We start with a 125-residue nanobody that lays its long CDR3 loop between strands of its target, a ubiquitin carboxyl-terminal hydrolase from Aplysia californica. Every structure and binding outcome here is a computational prediction, not a measurement.

The target: MASEQRWIPLESNPKVLNKYVHNLGMDAGWNFVDVFGLDPELLAMVPRPAAALVLLFPDDKETVNQLIGEYQSDYPDSLYYTKQTIGNACGTVAIVHALANNENVIPFDAAKHFKTFLEKTKPLNPEERAKHLEQDNLMGAAHGDCAQEGDTQAPSQDEHVKSHFVALVHCNGTLYELDGRKEAPVVHGTTSADTFLEDAAEVVKKFMARDPEI

The starting design: QVQLQESGGGLVQPGSSLRLSCAASGFGFEDDTFHWVRQAPGKGPEWVSIIVDDGDLANYATSVKGRFSISRDNPSKTLYLQMNSLRPEDSAVYYCARSPGGFVLMVMTNDPKYRGQGTQVTVSS

This is the structural model for those sequences.
Amino acid sequence: MASEQRWIPLESNPKVLNKYVHNLGMDAGWNFVDVFGLDPELLAMVPRPAAALVLLFPDDKETVNQLIGEYQSDYPDSLYYTKQTIGNACGTVAIVHALANNENVIPFDAAKHFKTFLEKTKPLNPEERAKHLEQDNLMGAAHGDCAQEGDTQAPSQDEHVKSHFVALVHCNGTLYELDGRKEAPVVHGTTSADTFLEDAAEVVKKFMARDPEI
Amino acid sequence: QVQLQESGGGLVQPGSSLRLSCAASGFGFEDDTFHWVRQAPGKGPEWVSIIVDDGDLANYATSVKGRFSISRDNPSKTLYLQMNSLRPEDSAVYYCARSPGGFVLMVMTNDPKYRGQGTQVTVSS
Repeated sequence: MASEQRWIPLESNPKVLNKYVHNLGMDAGWNFVDVFGLDPELLAMVPRPAAALVLLFPDDKETVNQLIGEYQSDYPDSLYYTKQTIGNACGTVAIVHALANNENVIPFDAAKHFKTFLEKTKPLNPEERAKHLEQDNLMGAAHGDCAQEGDTQAPSQDEHVKSHFVALVHCNGTLYELDGRKEAPVVHGTTSADTFLEDAAEVVKKFMARDPEI
Repeated sequence: QVQLQESGGGLVQPGSSLRLSCAASGFGFEDDTFHWVRQAPGKGPEWVSIIVDDGDLANYATSVKGRFSISRDNPSKTLYLQMNSLRPEDSAVYYCARSPGGFVLMVMTNDPKYRGQGTQVTVSS
């Protein structure tokens, strides 16, 4: 059954997100790019290497939050995971997960804020990281609830529906879903730097299958 | 699991029209939202148009609004894009795709063309 709201995919505005992450210190050659679909032809449009996938979805249905994959409470120390607090925008949490788990691959400007934030929070547990993130004004995200603020418009029947942002990353050959609202990182099988995009796309297809009306 | 195949492209002169077709196979075509995306050589992909499952709502990128029309015929499981008043900047490979619904997807990647690397200036007499 279709939901009472007819959601039309909104084109995100990666320019805003990219300005945010570059101001935090991410190398200018690294960018977030839109993925318009998961068919092989559309995935082939995504430049390589692909280091993380972030997804934003409506948060007012329990079906889209049903667990797929397996919790890993004893995840390795090399995986950066933080909790989300009520005071944190979910987009900031997802972006921190994407950036922090790619510190070895992406150059970050040591004079900019993200590197400092990461150095201070790496030794902390996820709950402490979340408190530091909440108190960090420079890490505050402008876009956490705002997929609808893209430059290109699509029809929408409800502009106030809450949204949630989640990151997929890889660490030591494992594909992780990192969601600060969940109890722990979620494992989705094995992956590699070369196959991450395709492996992450298969996970997203499972998320979409939970409620095909979204 | 909808499989999609595009057709109807070609070489045309500016100001001409073309109609693209997208034939679907598999289940659920009539339940899905679809869109057209295009990619010009050397550029990133560009969203073009979207149409909801029953065809009641459609929308267009600003660059094509008023010139392009998306439609669907659910009995034949076919999606269409009517492209009128074509311009050289419309030259691209056009793809139809099942929309990821209310999911917005972005990938963090390294592509040198996103580094803001100068301006190509070509002067010809």

Numbering runs sequentially along each chain, without an antibody scheme. Binder residues 104 to 109 pair their backbone with target strands around Val33 and Val54, while the binder's His35, Val37, Pro45 and Trp47 gather around target Phe36. We compare each variant with the parent sequence, meaning the best design so far.

## Variant 1

We begin in CDR3 with p.Pro100Leu/p.Met108Leu/p.Pro112Gly, and the modelled interface improves. Leu100 keeps proline's contacts with target Phe36 and Met208 and also reaches Gly37 and Leu38. Leu108 occupies much the same hydrophobic pocket as methionine, by target Met26, Phe32 and Ala52, while Gly112 just grazes target Pro47. Leu100's reach may help, but we cannot divide the credit. All three mutations enter the parent sequence.

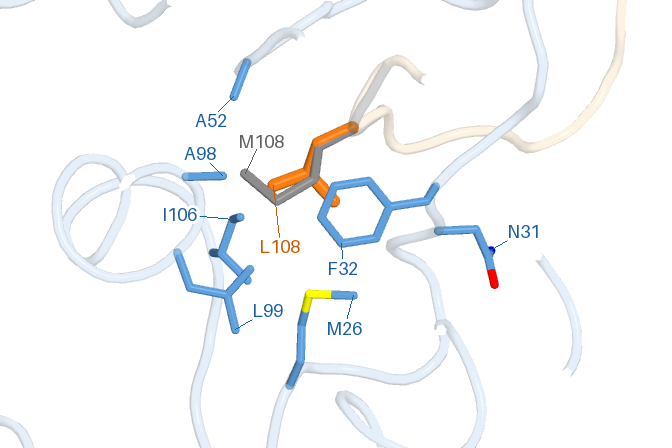
Here is p.Met108Leu, old side chain gray and new orange, with target residues including Met26, Phe32 and Ala52 in blue. Dashes in these pictures mark polar contacts in a single prediction; a bond that most other predictions lack is treated as absent in the text.

## Variant 2

In mid-CDR3, p.Leu105Trp brings a large predicted loss. Leucine lies against target Val35, Leu53 and Leu55, its backbone bonded to Val35. With tryptophan, the binder cannot be placed reliably. The indole is probably too bulky for this space.

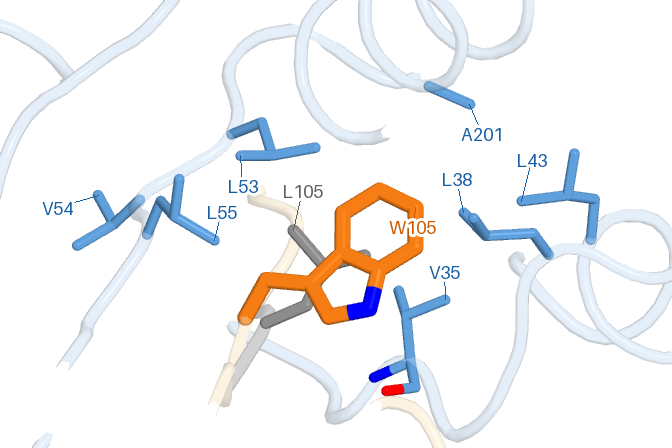
Target Val35, Leu53 and Leu55 appear around p.Leu105Trp.

## Variant 3

With p.Val52Asp in CDR2, the modelled interface is essentially unchanged. Valine has no consistent contact in the parent sequence, and aspartate lands near the like charge of target Glu4. This position seems peripheral enough to tolerate that. We keep valine.

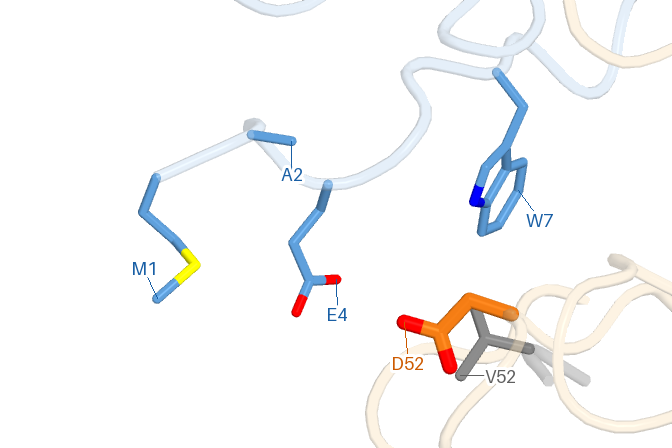
We see p.Val52Asp with target Glu4 and Trp7.

## Variant 4

Back in CDR3, p.Gly102Val gives neither a predicted gain nor a loss. Glycine only skims the surface, whereas valine rests on target Pro58, Pro155 and Ile214. Other contacts come and go, including a lost backbone bond to target Met45, perhaps cancelling any benefit. Glycine stays.

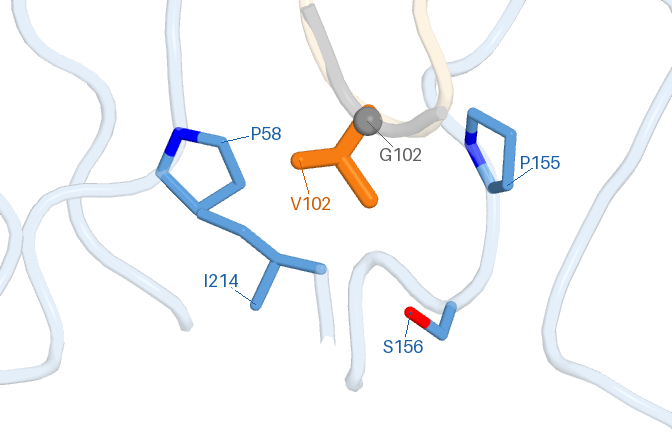
This is p.Gly102Val beside target Pro58, Pro155 and Ile214.

## Variant 5

Spanning CDR1 and CDR3, p.His35Trp/p.Gly101Ser leaves the modelled interface about level. Tryptophan, also a ring with an NH donor, preserves histidine's packing and hydrogen bond at target Phe36 and adds Pro9. Ser101 settles against target Ile214, but contacts with target Asp39, Glu41 and Leu42 drop away. Neither mutation is kept.

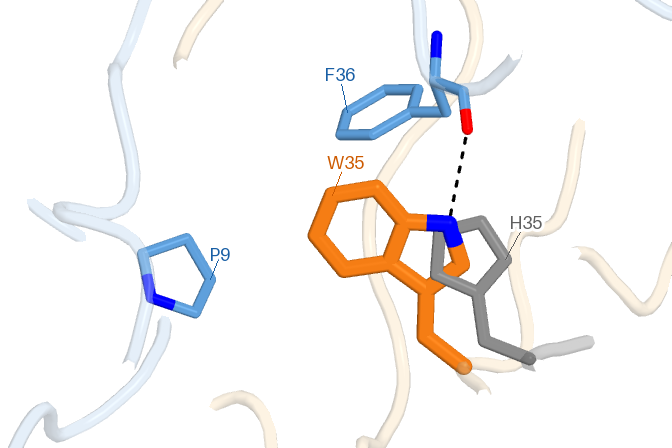
Target Pro9 and Phe36 accompany p.His35Trp.

## Variant 6

Under the CDR3 mutations p.Met106Gln/p.Thr109Pro/p.Asn110Ser, the modelled interface deteriorates sharply. No dependable pose remains, so we reason from the parent sequence. There, Met106 touches hydrophobic target Leu17, Phe32 and Val33, Thr109 pairs with the backbone of target Asn31, and Asn110 meets target Trp30. Glutamine's polarity or proline's missing backbone NH could be responsible, though neither is tested alone.

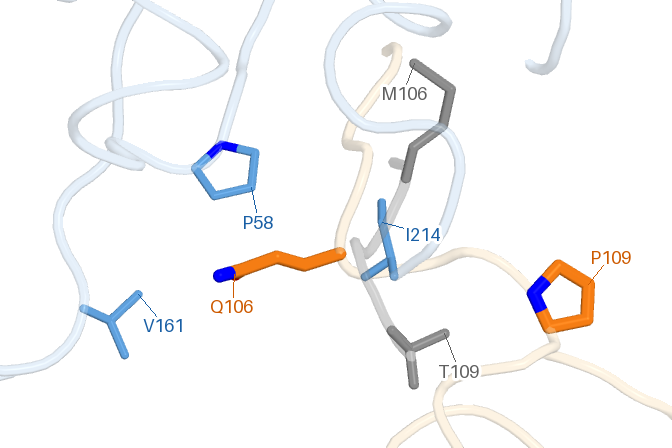
With the old binder overlaid on the new pose, p.Met106Gln/p.Thr109Pro appears with target Pro58, Val161 and Ile214.

## Variant 7

The single mutation p.Thr109Ser makes little predicted difference. Serine retains the backbone bond to target Asn31 and packing against Pro47, while giving up Val33 and hydrogen bonds to Pro47 and Pro49. This suggests that strand pairing matters more here than threonine's methyl group. The parent sequence stands.

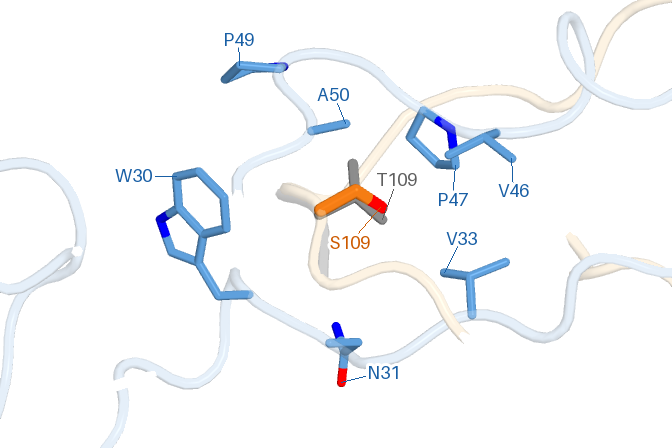
Here p.Thr109Ser is drawn with target Asn31, Val33 and Pro47.

## Variant 8

Next comes p.Gly101Val/p.Val107Asp/p.Lys113Met, all in CDR3, and the predicted loss is severe. The binder's placement becomes uncertain. Gly101 and Lys113 scarcely reach the target in the parent sequence, but Val107 nestles among target Val35, Val46, Ala50 and Leu53. Burying a charge there would be costly, making aspartate the likeliest cause.

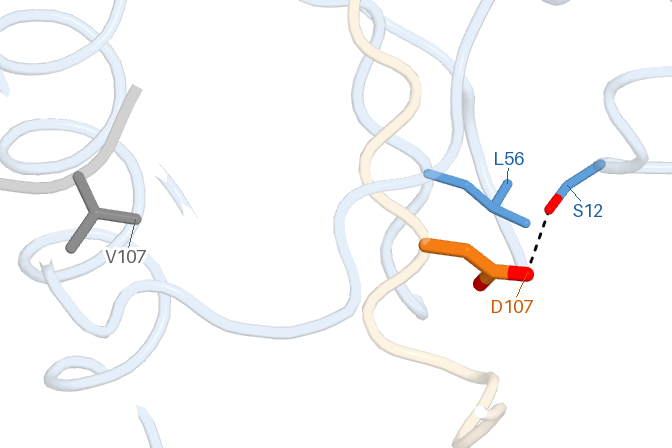
Target Ser12 and Leu56 are shown with p.Val107Asp, the old binder superimposed on the new pose.

## Variant 9

Combining p.Leu108Glu/p.Asn110Thr/p.Lys113Leu produces a large predicted loss, with no trustworthy pose. Leu108 normally fills the pocket lined by target Met26, Phe32 and Ala98, which should be a poor home for a carboxylate. Positions 110 and 113 have lighter contacts, although their mutations may contribute.

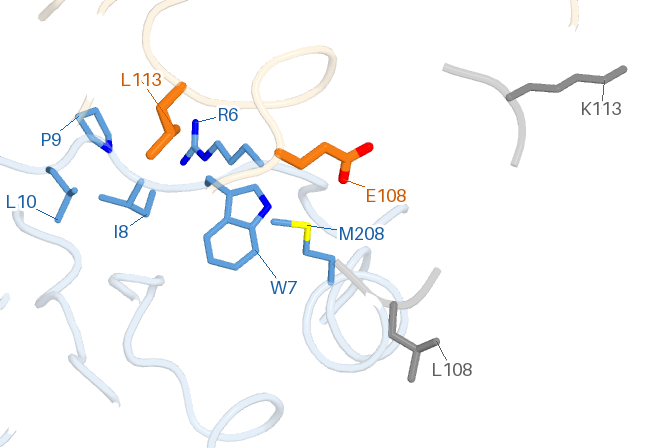
The old binder is laid over the new pose for p.Leu108Glu/p.Lys113Leu, with target Arg6 through Leu10 and Met208.

## Variant 10

With p.Val104Thr/p.Thr109Pro/p.Lys113His, the modelled interface deteriorates greatly, and the binder has no convincing position. Threonine resembles valine in shape and could still pair with the backbone of target Leu56. Suspicion falls instead on Pro109, shared with variant 6, which may break the pairing with target Asn31.

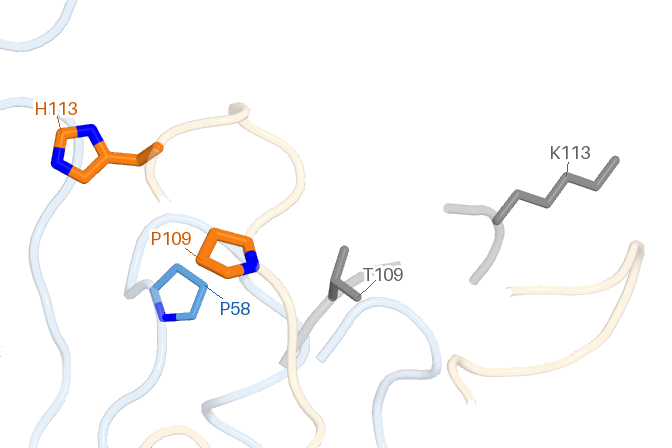
We see p.Thr109Pro/p.Lys113His and target Pro58, with the old binder aligned to the new pose.

## Variant 11

On its own, p.Met106Ile yields a slight predicted gain. Isoleucine keeps target Phe32, Val33 and the backbone bond to Val54, exchanging Leu17 for packing against Asp34 and Val54. Beta-branched residues favor extended strands, which may explain the small advantage. Isoleucine joins the parent sequence.

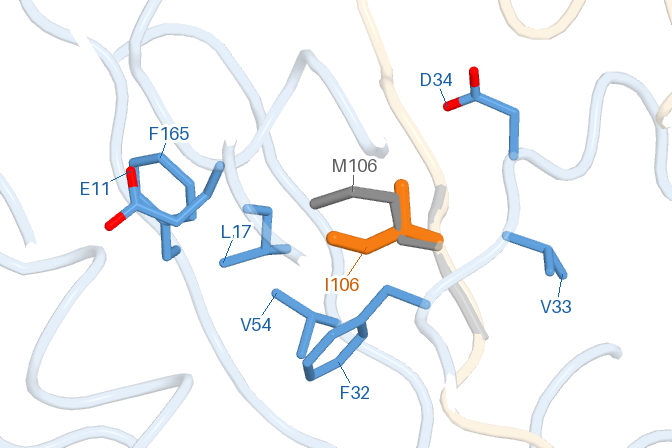
Around p.Met106Ile lie target Phe32, Val33, Asp34 and Val54.

## Variant 12

At opposite ends of the paired strand we have p.Val104Lys/p.Asn110Pro, and the modelled interface improves. Lysine maintains valine's backbone bond and packing with target Leu56, presumably using its aliphatic stem for the latter. Pro110 gives up a backbone bond to target Pro49 but touches Arg48 as well as Trp30 and Pro49. It may stiffen the strand's exit, though the two effects are not separated. Both mutations carry forward.

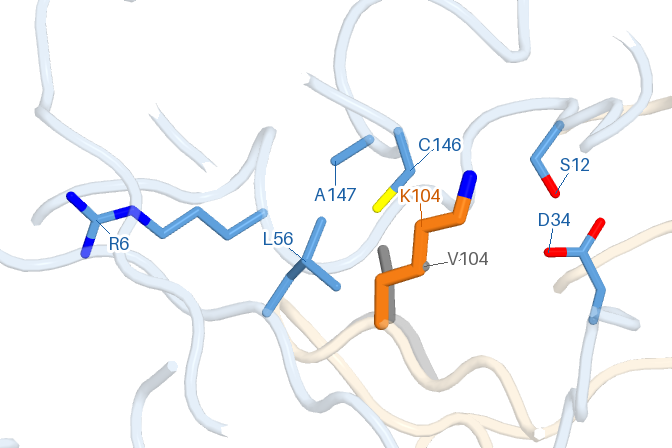
This view shows p.Val104Lys with target Ser12, Asp34 and Leu56.

## Variant 13

After p.Phe103Tyr/p.Leu105Ile/p.Asp111Lys, the modelled interface holds steady. Tyr103 keeps most of phenylalanine's hydrophobic neighbors, losing target Phe207. Ile105 trades target Val204 for Leu38, and Lys111 preserves the backbone bond to target Gly29 despite its reversed charge. The essential chemistry seems conserved, and the parent sequence stays.

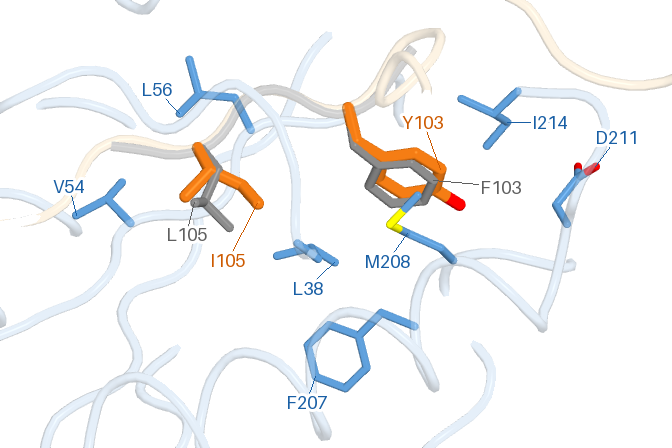
Target Leu38, Phe207, Met208 and Ile214 appear with p.Phe103Tyr/p.Leu105Ile.

## Variant 14

For p.Asp111Ser, late in CDR3, the prediction is about the same. Serine retains hydrogen bonds to target Gly29 and Asn31 and adds one to the backbone of Ala28. A negative charge appears unnecessary here, but without a gain we keep aspartate.

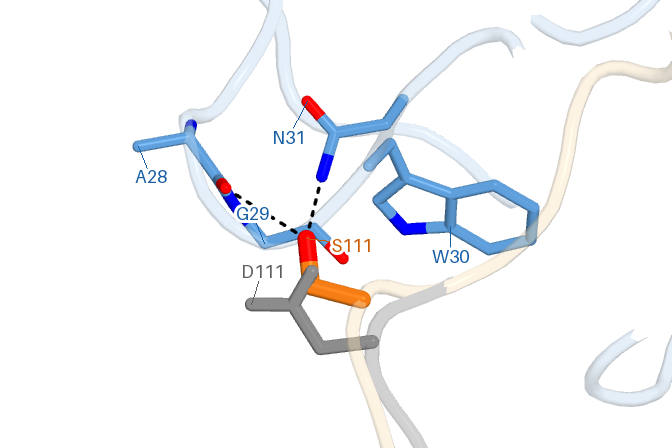
Here is p.Asp111Ser alongside target Ala28 through Asn31.

## Variant 15

Early in CDR3, p.Leu100Ser results in a predicted loss. Serine still meets target Met208 but lets go of Phe36, Gly37 and Leu38, and binder His35 loses its hydrogen bond to target Phe36. New salt bridges from CDR2 to target Arg6 do not compensate. Leucine's hydrophobic reach appears to matter, and it stays.

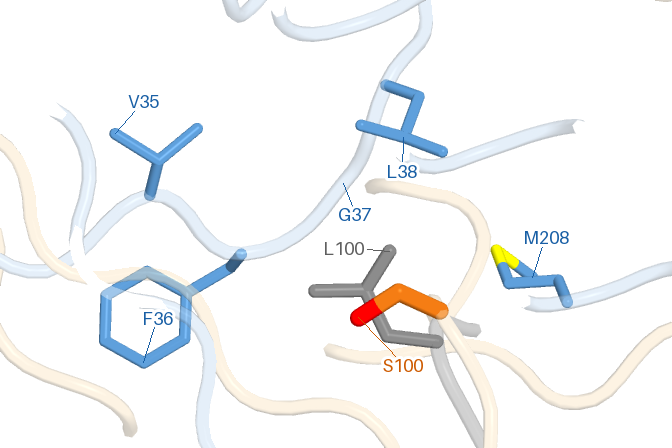
Target Phe36, Gly37, Leu38 and Met208 frame p.Leu100Ser.

## What this target wants

The best design is variant 12, carrying p.Pro100Leu/p.Val104Lys/p.Met106Ile/p.Met108Leu/p.Asn110Pro/p.Pro112Gly. Its predicted gain over the start is large, although confidence in its modelled interface is moderate.

Its sequence: QVQLQESGGGLVQPGSSLRLSCAASGFGFEDDTFHWVRQAPGKGPEWVSIIVDDGDLANYATSVKGRFSISRDNPSKTLYLQMNSLRPEDSAVYYCARSLGGFKLIVLTPDGKYRGQGTQVTVSS

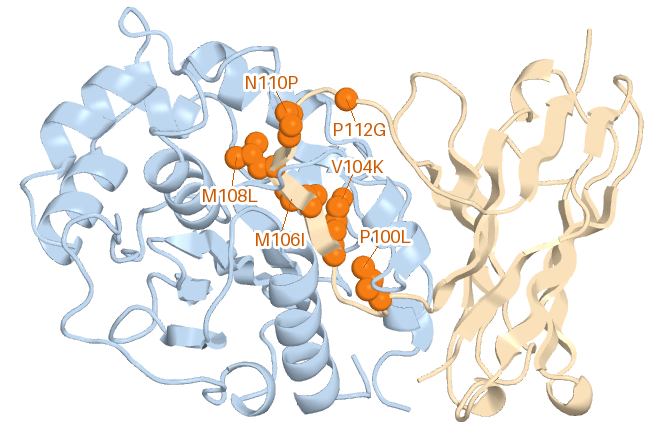
The whole final complex shows the target in pale blue, the binder in pale orange and the mutated side chains as orange spheres.

The predictions favor a CDR3 that pairs with the target's strands from binder position 104 to 109, with aliphatic side chains at its center: leucine or isoleucine at 105, isoleucine narrowly over methionine at 106, valine at 107 and leucine or methionine at 108. They also favor leucine at 100, which joins binder His35 and the framework around target Phe36. An aromatic residue at binder position 103 covers target Leu55, Phe57 and Met208. The binder's Lys104 and Pro110 are favored as a pair, while its positions 52, 102 and 111 are more permissive.

The predictions argue against tryptophan at binder position 105 and a small polar residue at 100. Less certainly, because those mutations come in combinations, they also warn against glutamine at 106, acidic residues at 107 or 108, and proline at 109.